Q: The target is a Thoeris anti-defense 2-like domain-containing protein: MRFGEALDDVFKYGHTMRRECWNNTLHVGYRLPDGRSEITTGYFYVKCDDVTAPYIPDALDMTAHDWVVDE

The starting design is a 79-residue minibinder: SKEDAHQMLLRTLRSQKRAFERIQKRKGKDDEEIKEKLEEIDELIEFLEENDSDEVSREELKEIMKIIYDKINYYKYVK

Structure prediction before any mutation:
């Protein structure tokens, strides 16, 4: 699916999204601020096993058609 | 895998670098806070480029993860 379709699913249902070409290694999610950190807005994260990082989509990710959502 | 996590962190640092470079273009190159963040990002990128996943421990990858969230993270900067 397209980036925007996957993004809608993440926002509506709290699922995660990934590029199929990542071979199920990375998962992108969206997290609302929980009051425990200095991050005051919702933010995207990417996760690989027990390592996470902030995710900023680039043009290649935003124009890709191989997005998959996982519940 | 440790290889996948290594590549993920390197990709993250590159995307953070591009984000802060855009801000630097708008505010000018004399903004000391942005300059410090870019220097830290460059040091971490160089470390991960010079040391592949076999040369880096999982503990070192988690330390870089903490540095990204605590000191660099674009989402903390743009409030």
């Amino acid at each position: 699916m397209r980036f925007g379709e996957a993004l809608d699913d993440v926002f509506k249902y709290g699922h995660t999204m990934r590029r199929e070409c990542w071979n199920n290694t990375l998962h992108v999610g969206y997290r609302l601020p929980d009051g425990r950190s200095e991050i005051t807005t919702g933010y995207f994260y990417v996760k690989c096993d027990d390592v996470t990082a902030p995710y900023i989509p680039d043009a290649l990710d935003m124009t890709a058609h191989d997005w998959v959502v996982d519940e | 895998s440790k290889e996948d996590a290594h590549q993920m962190l390197l990709r993250t640092l590159r995307s953070q670098k591009r984000a802060f470079e855009r801000i630097q273009k708008r505010k000018g190159k004399d903004d000391e806070e942005i300059k410090e963040k870019l220097e830290e990002i460059d040091e971490l990128i160089e470390f991960l480029e010079e040391n592949d996943s076999d040369e880096v421990s999982r503990e070192e990858l988690k330390e870089i993860m903490k540095i990204i969230y605590d000191k660099i993270n674009y989402y903390k900067y743009v409030k």

How does it sit on the target?

A: All structures and binding effects here are computed predictions, not measurements. Binder helices 1 and 3 form the interface. Binder M8 nestles among target L26, V46, C48 and V51, while binder Y69 and Y75 lie around target P54. Binder R11 forms a salt bridge with target D61, as do binder R58 and K62 with target D50.

Q: Round 1 is K62A/M65E/Y69F/K79N. Binder K62 pairs with target D50, M65 and Y69 meet target T52, and K79 grazes target T40. Would I regret ordering it?

A: Probably; predicted binding gets worse. F69 reaches target I39 and Y43 but loses the tyrosine's hydrogen bonds, while E65 bonds to the target T52 backbone. Losing the salt bridge and adding an acid near target D50 may be the cost.

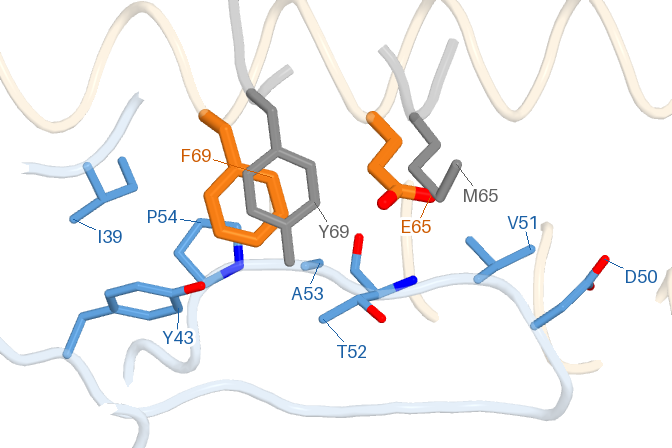
Y69F and M65E near target D50, T52 and P54, with old side chains gray, new ones orange and target residues blue. Each close-up shows one of several predicted models, with close polar atoms joined by dashes; the text follows the consensus of the predictions, so the two can differ.

Q: Round 2 is S1R/L9Y/Y75W. The binder's S1 backbone bonds to target D49, L9 touches target V51, and Y75 lies against target Y43, P54 and I56. Is this a weaker or stronger partner?

A: Far weaker, the prediction suggests. No reliable pose emerges, so contacts cannot explain it, though three larger side chains may crowd the interface.

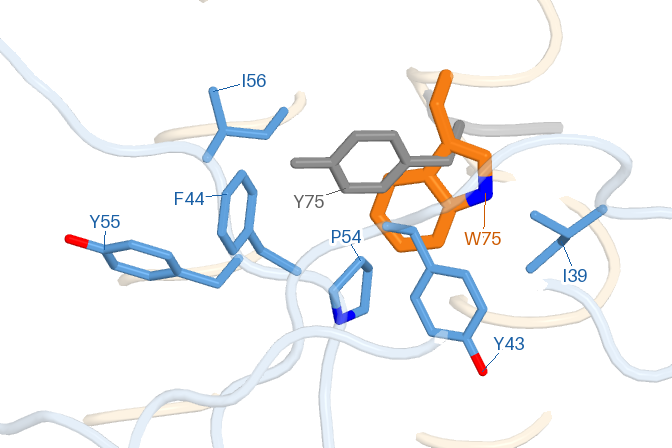
Y75W laid onto the earlier pose, beside target Y43, P54 and I56.

Q: Round 3 is A19L/Y69Q/I72F. Binder A19 grazes target I56, Y69 covers target T52 to P54, and I72 has no steady partner. How does its affinity compare?

A: It is predicted to match the start closely, and is not kept. L19 meets target I56, Q69 bonds to the target T52 backbone, and F72 finds no lasting contact. Gained and lost packing may cancel.

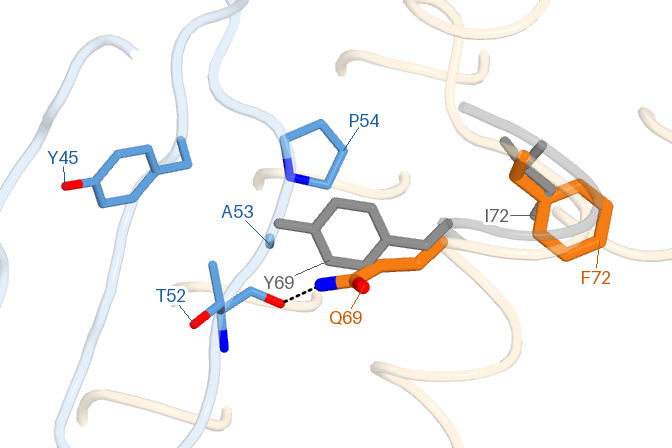
Y69Q and I72F with target Y45, T52, A53 and P54.

Q: Round 4 is D4Y/M8F/K76T. Binder D4 touches target T25, M8 fills the patch around target V46, and K76 meets target E38 and I39. Is this an order I'd regret?

A: Probably; modelled binding is much worse, with no dependable pose. A rigid ring may not fit where flexible methionine does, but that substitution is not isolated.

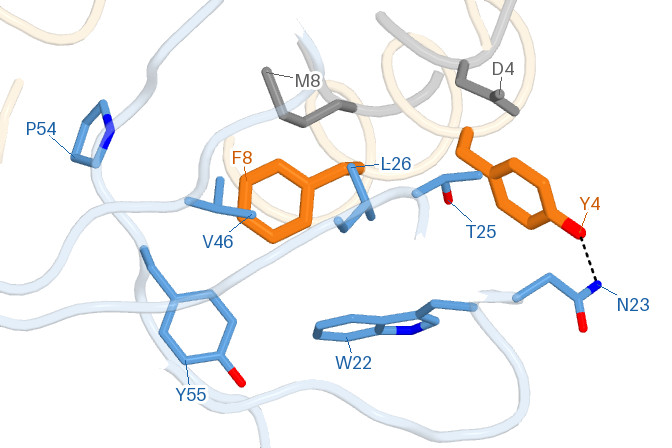
M8F and D4Y with target T25, L26 and V46.

Q: Round 5 is E59K/M65A/I72F. Of these binder residues, only M65 has steady contacts, with target V51 and T52. Weaker or stronger?

A: Apparently neither, by prediction, so the start remains the working design. A65 only brushes those residues, K59 and F72 make no steady contact, and binder Y69 loses its hydrogen bonds. The bulk of M65 seems dispensable.

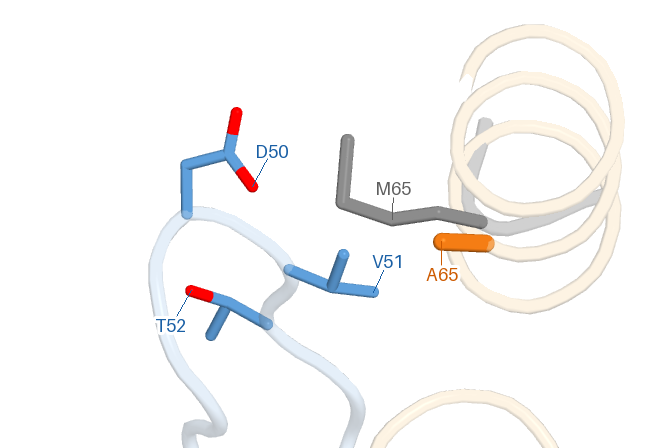
M65A with target D50, V51 and T52.

Q: Round 6 is T12Q/M65A/Y69Q. Binder T12 rests on target A53 and P54, beside the stretch that binder M65 and Y69 cover. How does it compare with the working design?

A: It comes out ahead in predicted affinity and becomes the working design. Q12 lies against target V46 and Y55 and hydrogen-bonds to the target I56 backbone, while A65 and Q69 make only glancing contact. Glutamine's longer reach plausibly helps, since the other two substitutions appeared earlier without a gain, though in different company.

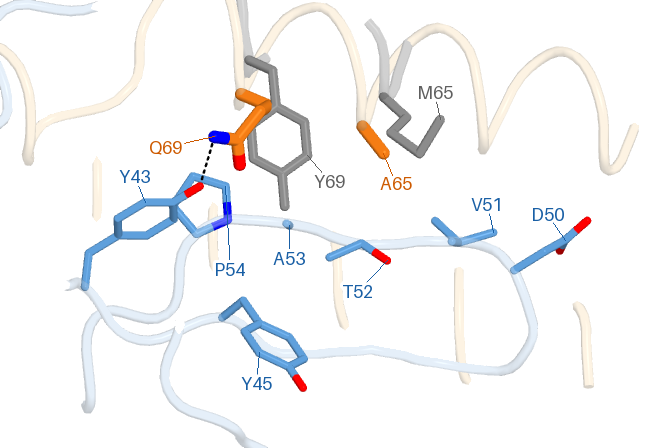
Y69Q and M65A with target Y43, V51, T52 and P54.

Q: Round 7 is R11S/R58K/A65F. Binder R11 now pairs with target D58 and D61, R58 pairs with target D49 and D50, and A65 skims target V51 and T52. Would I regret this one?

A: Probably; expected binding drops sharply, and no trustworthy pose remains. Each arginine spans two acids, which serine cannot do and lysine may do less well. The new ring could also interfere.

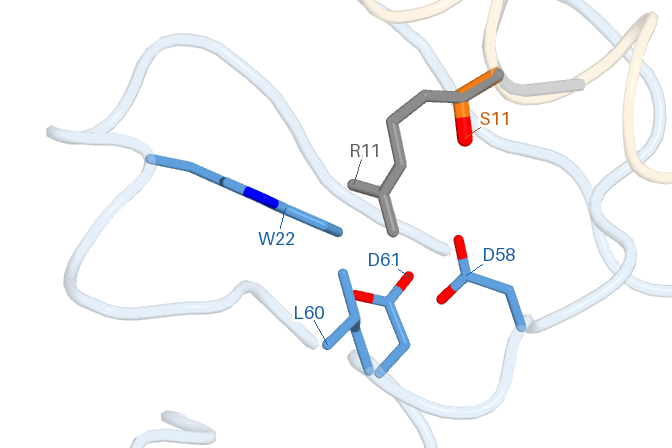
R11S laid onto the earlier pose, near target D58 and D61.

Q: Round 8 is M8Q/L9Y/S15N/Y75E. Binder M8 and L9 share target V51, S15 bonds to the target I56 backbone, and Y75 covers target I39, Y43 and P54. A weaker or stronger partner?

A: Much weaker, it appears from the prediction, which cannot place the binder with confidence. Polar replacements at binder positions 8 and 75 probably suit those greasy surfaces poorly.

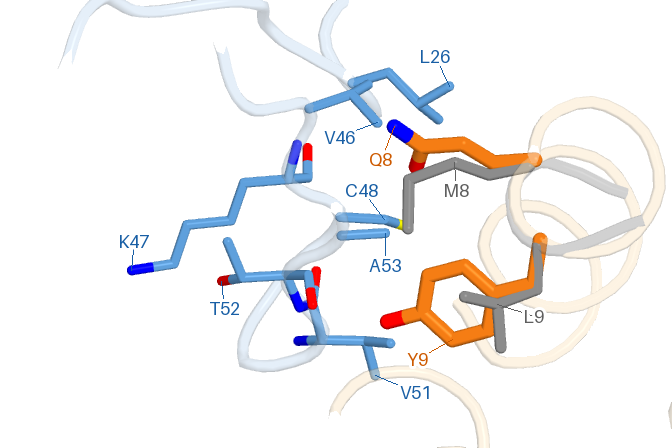
M8Q and L9Y laid onto the earlier pose, near target L26, V46 and V51.

Q: Round 9 is R11V/S15I/R58S/Q69V. Both binder arginines hold target aspartates, S15 meets target I56, and Q69 grazes target Y43, A53 and P54. How does its affinity compare?

A: It is computed to fall far short of the working design, without a settled pose. As in round 7, both arginines are replaced, which suggests their salt bridges matter without proving it.

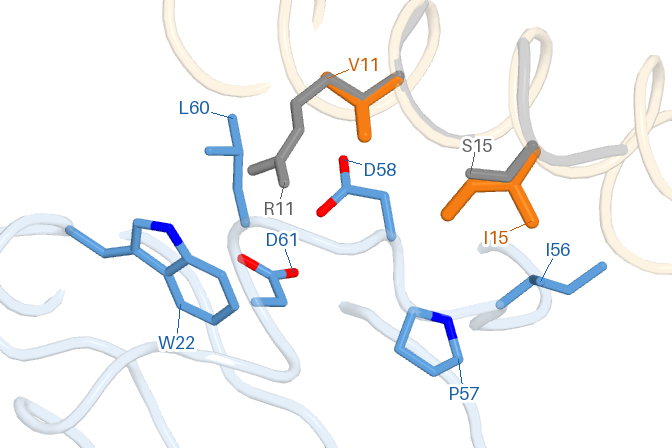
S15I and R11V laid onto the earlier pose, near target I56, D58 and D61.

Q: Round 10 is S15N/K71I/I72F/Y77A. Binder S15 bonds to the target I56 backbone, and the other three lack steady contacts. Would I regret ordering it?

A: No, predicted binding improves, and all four substitutions carry forward. N15 keeps the backbone bond and also touches target D58. F72 lies on target Y43, P54 and I56, while I71 and A77 stay unengaged. Either new set of contacts could help. F72 found no partner in rounds 3 and 5, so its fit seems to depend on its neighbours.

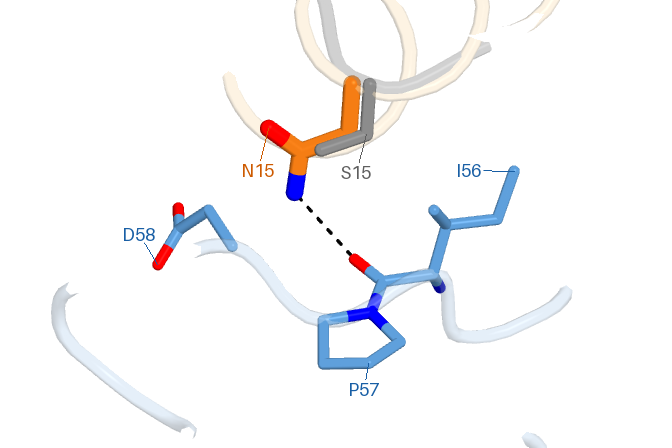
S15N with target I56, P57 and D58.

Q: Round 11 is Q16A/A65S/K76R. Binder Q16 leans on target I56, A65 skims target V51 and T52, and K76 bonds to the target G42 backbone. Weaker or stronger?

A: Weaker, as modelled. A16 hardly reaches target I56, S65 remains marginal, and R76 shifts to target T41 and Y43. Binder N15 also loses target D58, so thinner packing along that target loop may be responsible.

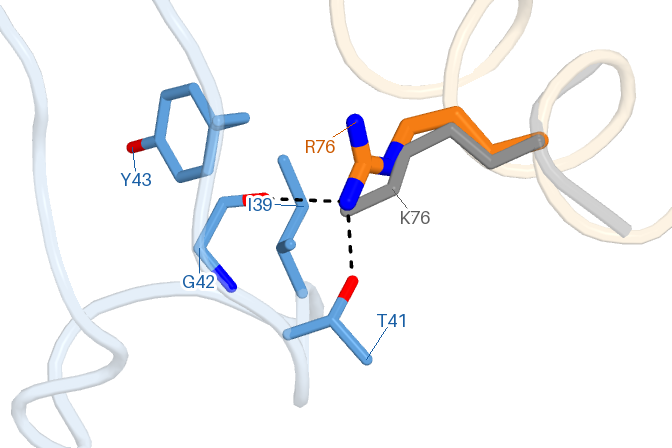
K76R with target T41, G42 and Y43.

Q: Round 12 is A5L/M8W/I68M/K76T. Binder A5 and M8 share target C48 and V51, I68 touches target P54, and K76 bonds to target G42. How does it stand against the working design?

A: Its predicted affinity falls far short. L5 and M68 keep their partners, but W8 leaves target K47, C48 and V51 for A53 and Y55, and T76 loses the backbone bond. Binder S1, L9 and Q12 also lose contacts, suggesting that tryptophan's bulk displaces helix 1.

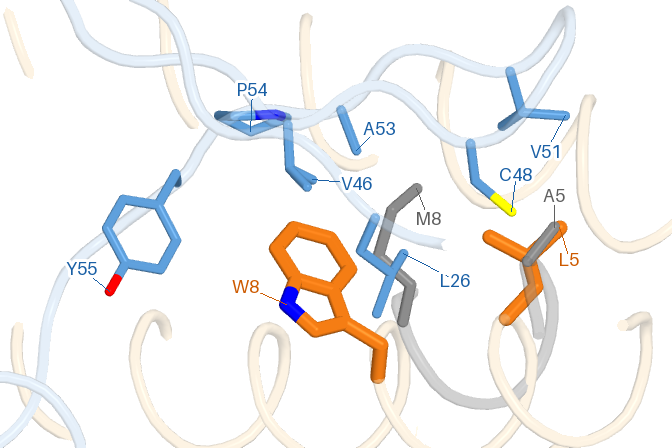
M8W and A5L with target V46, C48, V51 and Y55.

Q: Round 13 is Q69F/K76M/K79Q. Binder Q69 rests on target Y43 and P54, K76 bonds to target G42, and K79 has no steady partner. Is it an order I'd regret?

A: No, it is expected to bind better and becomes the working design. F69 spreads across target Y43, T52, A53 and P54, M76 just brushes target T41, and Q79 stays free. Broader aromatic packing probably outweighs the lost hydrogen bond. F69 also featured in round 1's setback, but there it replaced tyrosine and came with a lost salt bridge.

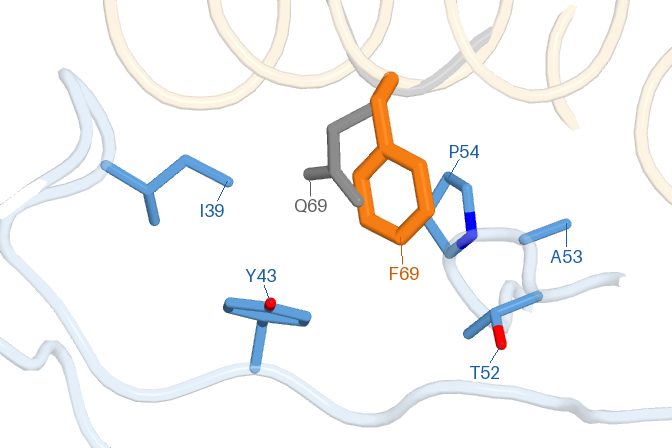
Q69F with target Y43, T52, A53 and P54.

Q: Round 14 is Q12I/K62W/F69L. Binder Q12 bonds to the target I56 backbone, K62 pairs with target D50, and F69 covers the patch just described. A weaker or stronger partner?

A: Far weaker, by prediction. I12 retains only target V46, W62 touches target D50 without a salt bridge, and L69 retains only target P54. Hydrophobicity alone seems a poor substitute for a hydrogen bond, a charge pair and a flat ring.

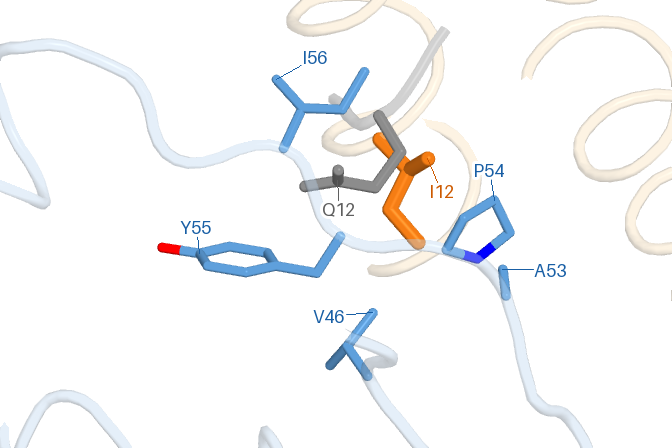
Q12I with target V46, Y55 and I56.

Q: Round 15 is R58Y/K62I/F72L. Binder R58 and K62 hold the target's D49 and D50 loop, and F72 covers target Y43, P54 and I56. How does its affinity compare?

A: It is predicted to fall short. Y58 hydrogen-bonds to target D49 and I62 touches target D50 and V51, but their salt bridges are gone, and L72 reaches only target P54. Lost charge and reduced coverage could both contribute.

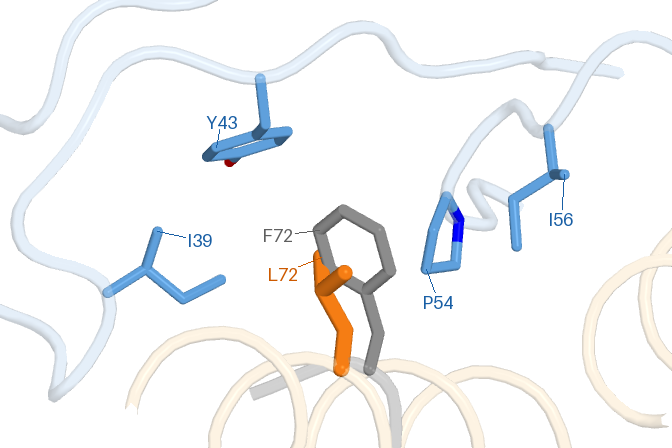
F72L with target Y43, P54 and I56.

Q: Round 16 is S1D/I68N/F69Y. The binder's S1 backbone bonds to target D49, while I68 and F69 share target P54. Would I regret ordering it?

A: Probably; computed binding gets worse. The contacts persist and Y69 adds target I39, so they do not explain the decline. Perhaps an acid beside target D49, or more polarity around target P54, is unfavorable.

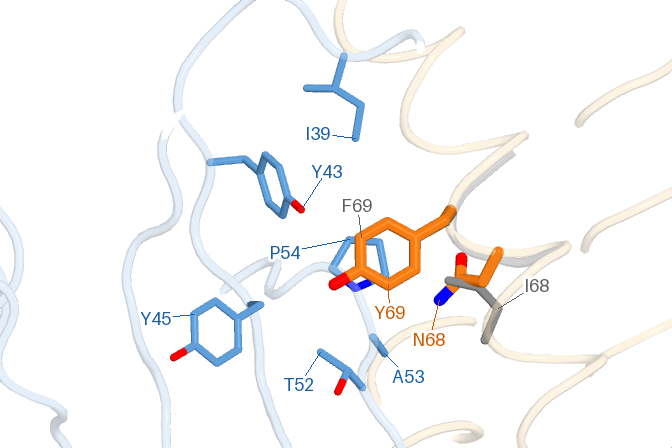
F69Y and I68N with target I39, Y43 and P54.

Q: Which design is best overall?

A: The one from round 13, predicted to bind far better than the start, with a confidently modelled interface. It carries T12Q/S15N/M65A/Y69F/K71I/I72F/K76M/Y77A/K79Q.

Its sequence is: SKEDAHQMLLRQLRNQKRAFERIQKRKGKDDEEIKEKLEEIDELIEFLEENDSDEVSREELKEIAKIIFDIFNYYMAVQ

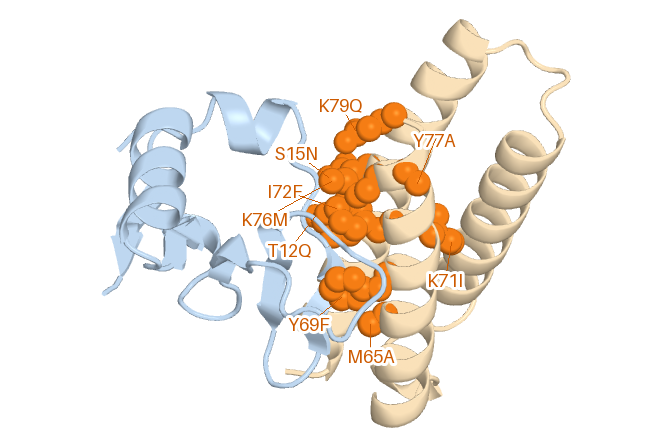
The final complex, with the target pale blue, the binder pale orange and side chains that differ from the start as orange spheres.

Q: What does this target want from a binder?

A: The substitutions come in groups, so individual roles are inferred. On binder helix 1, the predictions favor flexible M8 in the patch formed by target L26, V46, C48 and V51, flanked by binder A5 and L9. They also favor amides at binder positions 12 and 15 that hydrogen-bond to the target I56 backbone. On helix 3, they favor I68, F69 and F72 around target P54, with both rings reaching target Y43. Positive charges complete the interface: binder R11 for target D58 and D61, and binder R58 and K62 for the target's D49 and D50 loop. Binder position 65 can stay small.

The predictions disfavor variants that remove those charges, put aromatic or polar residues at binder position 8, or trade either phenylalanine for leucine. Binder L9 and Y75 are also best left alone, since every variant changing them loses a reliable pose.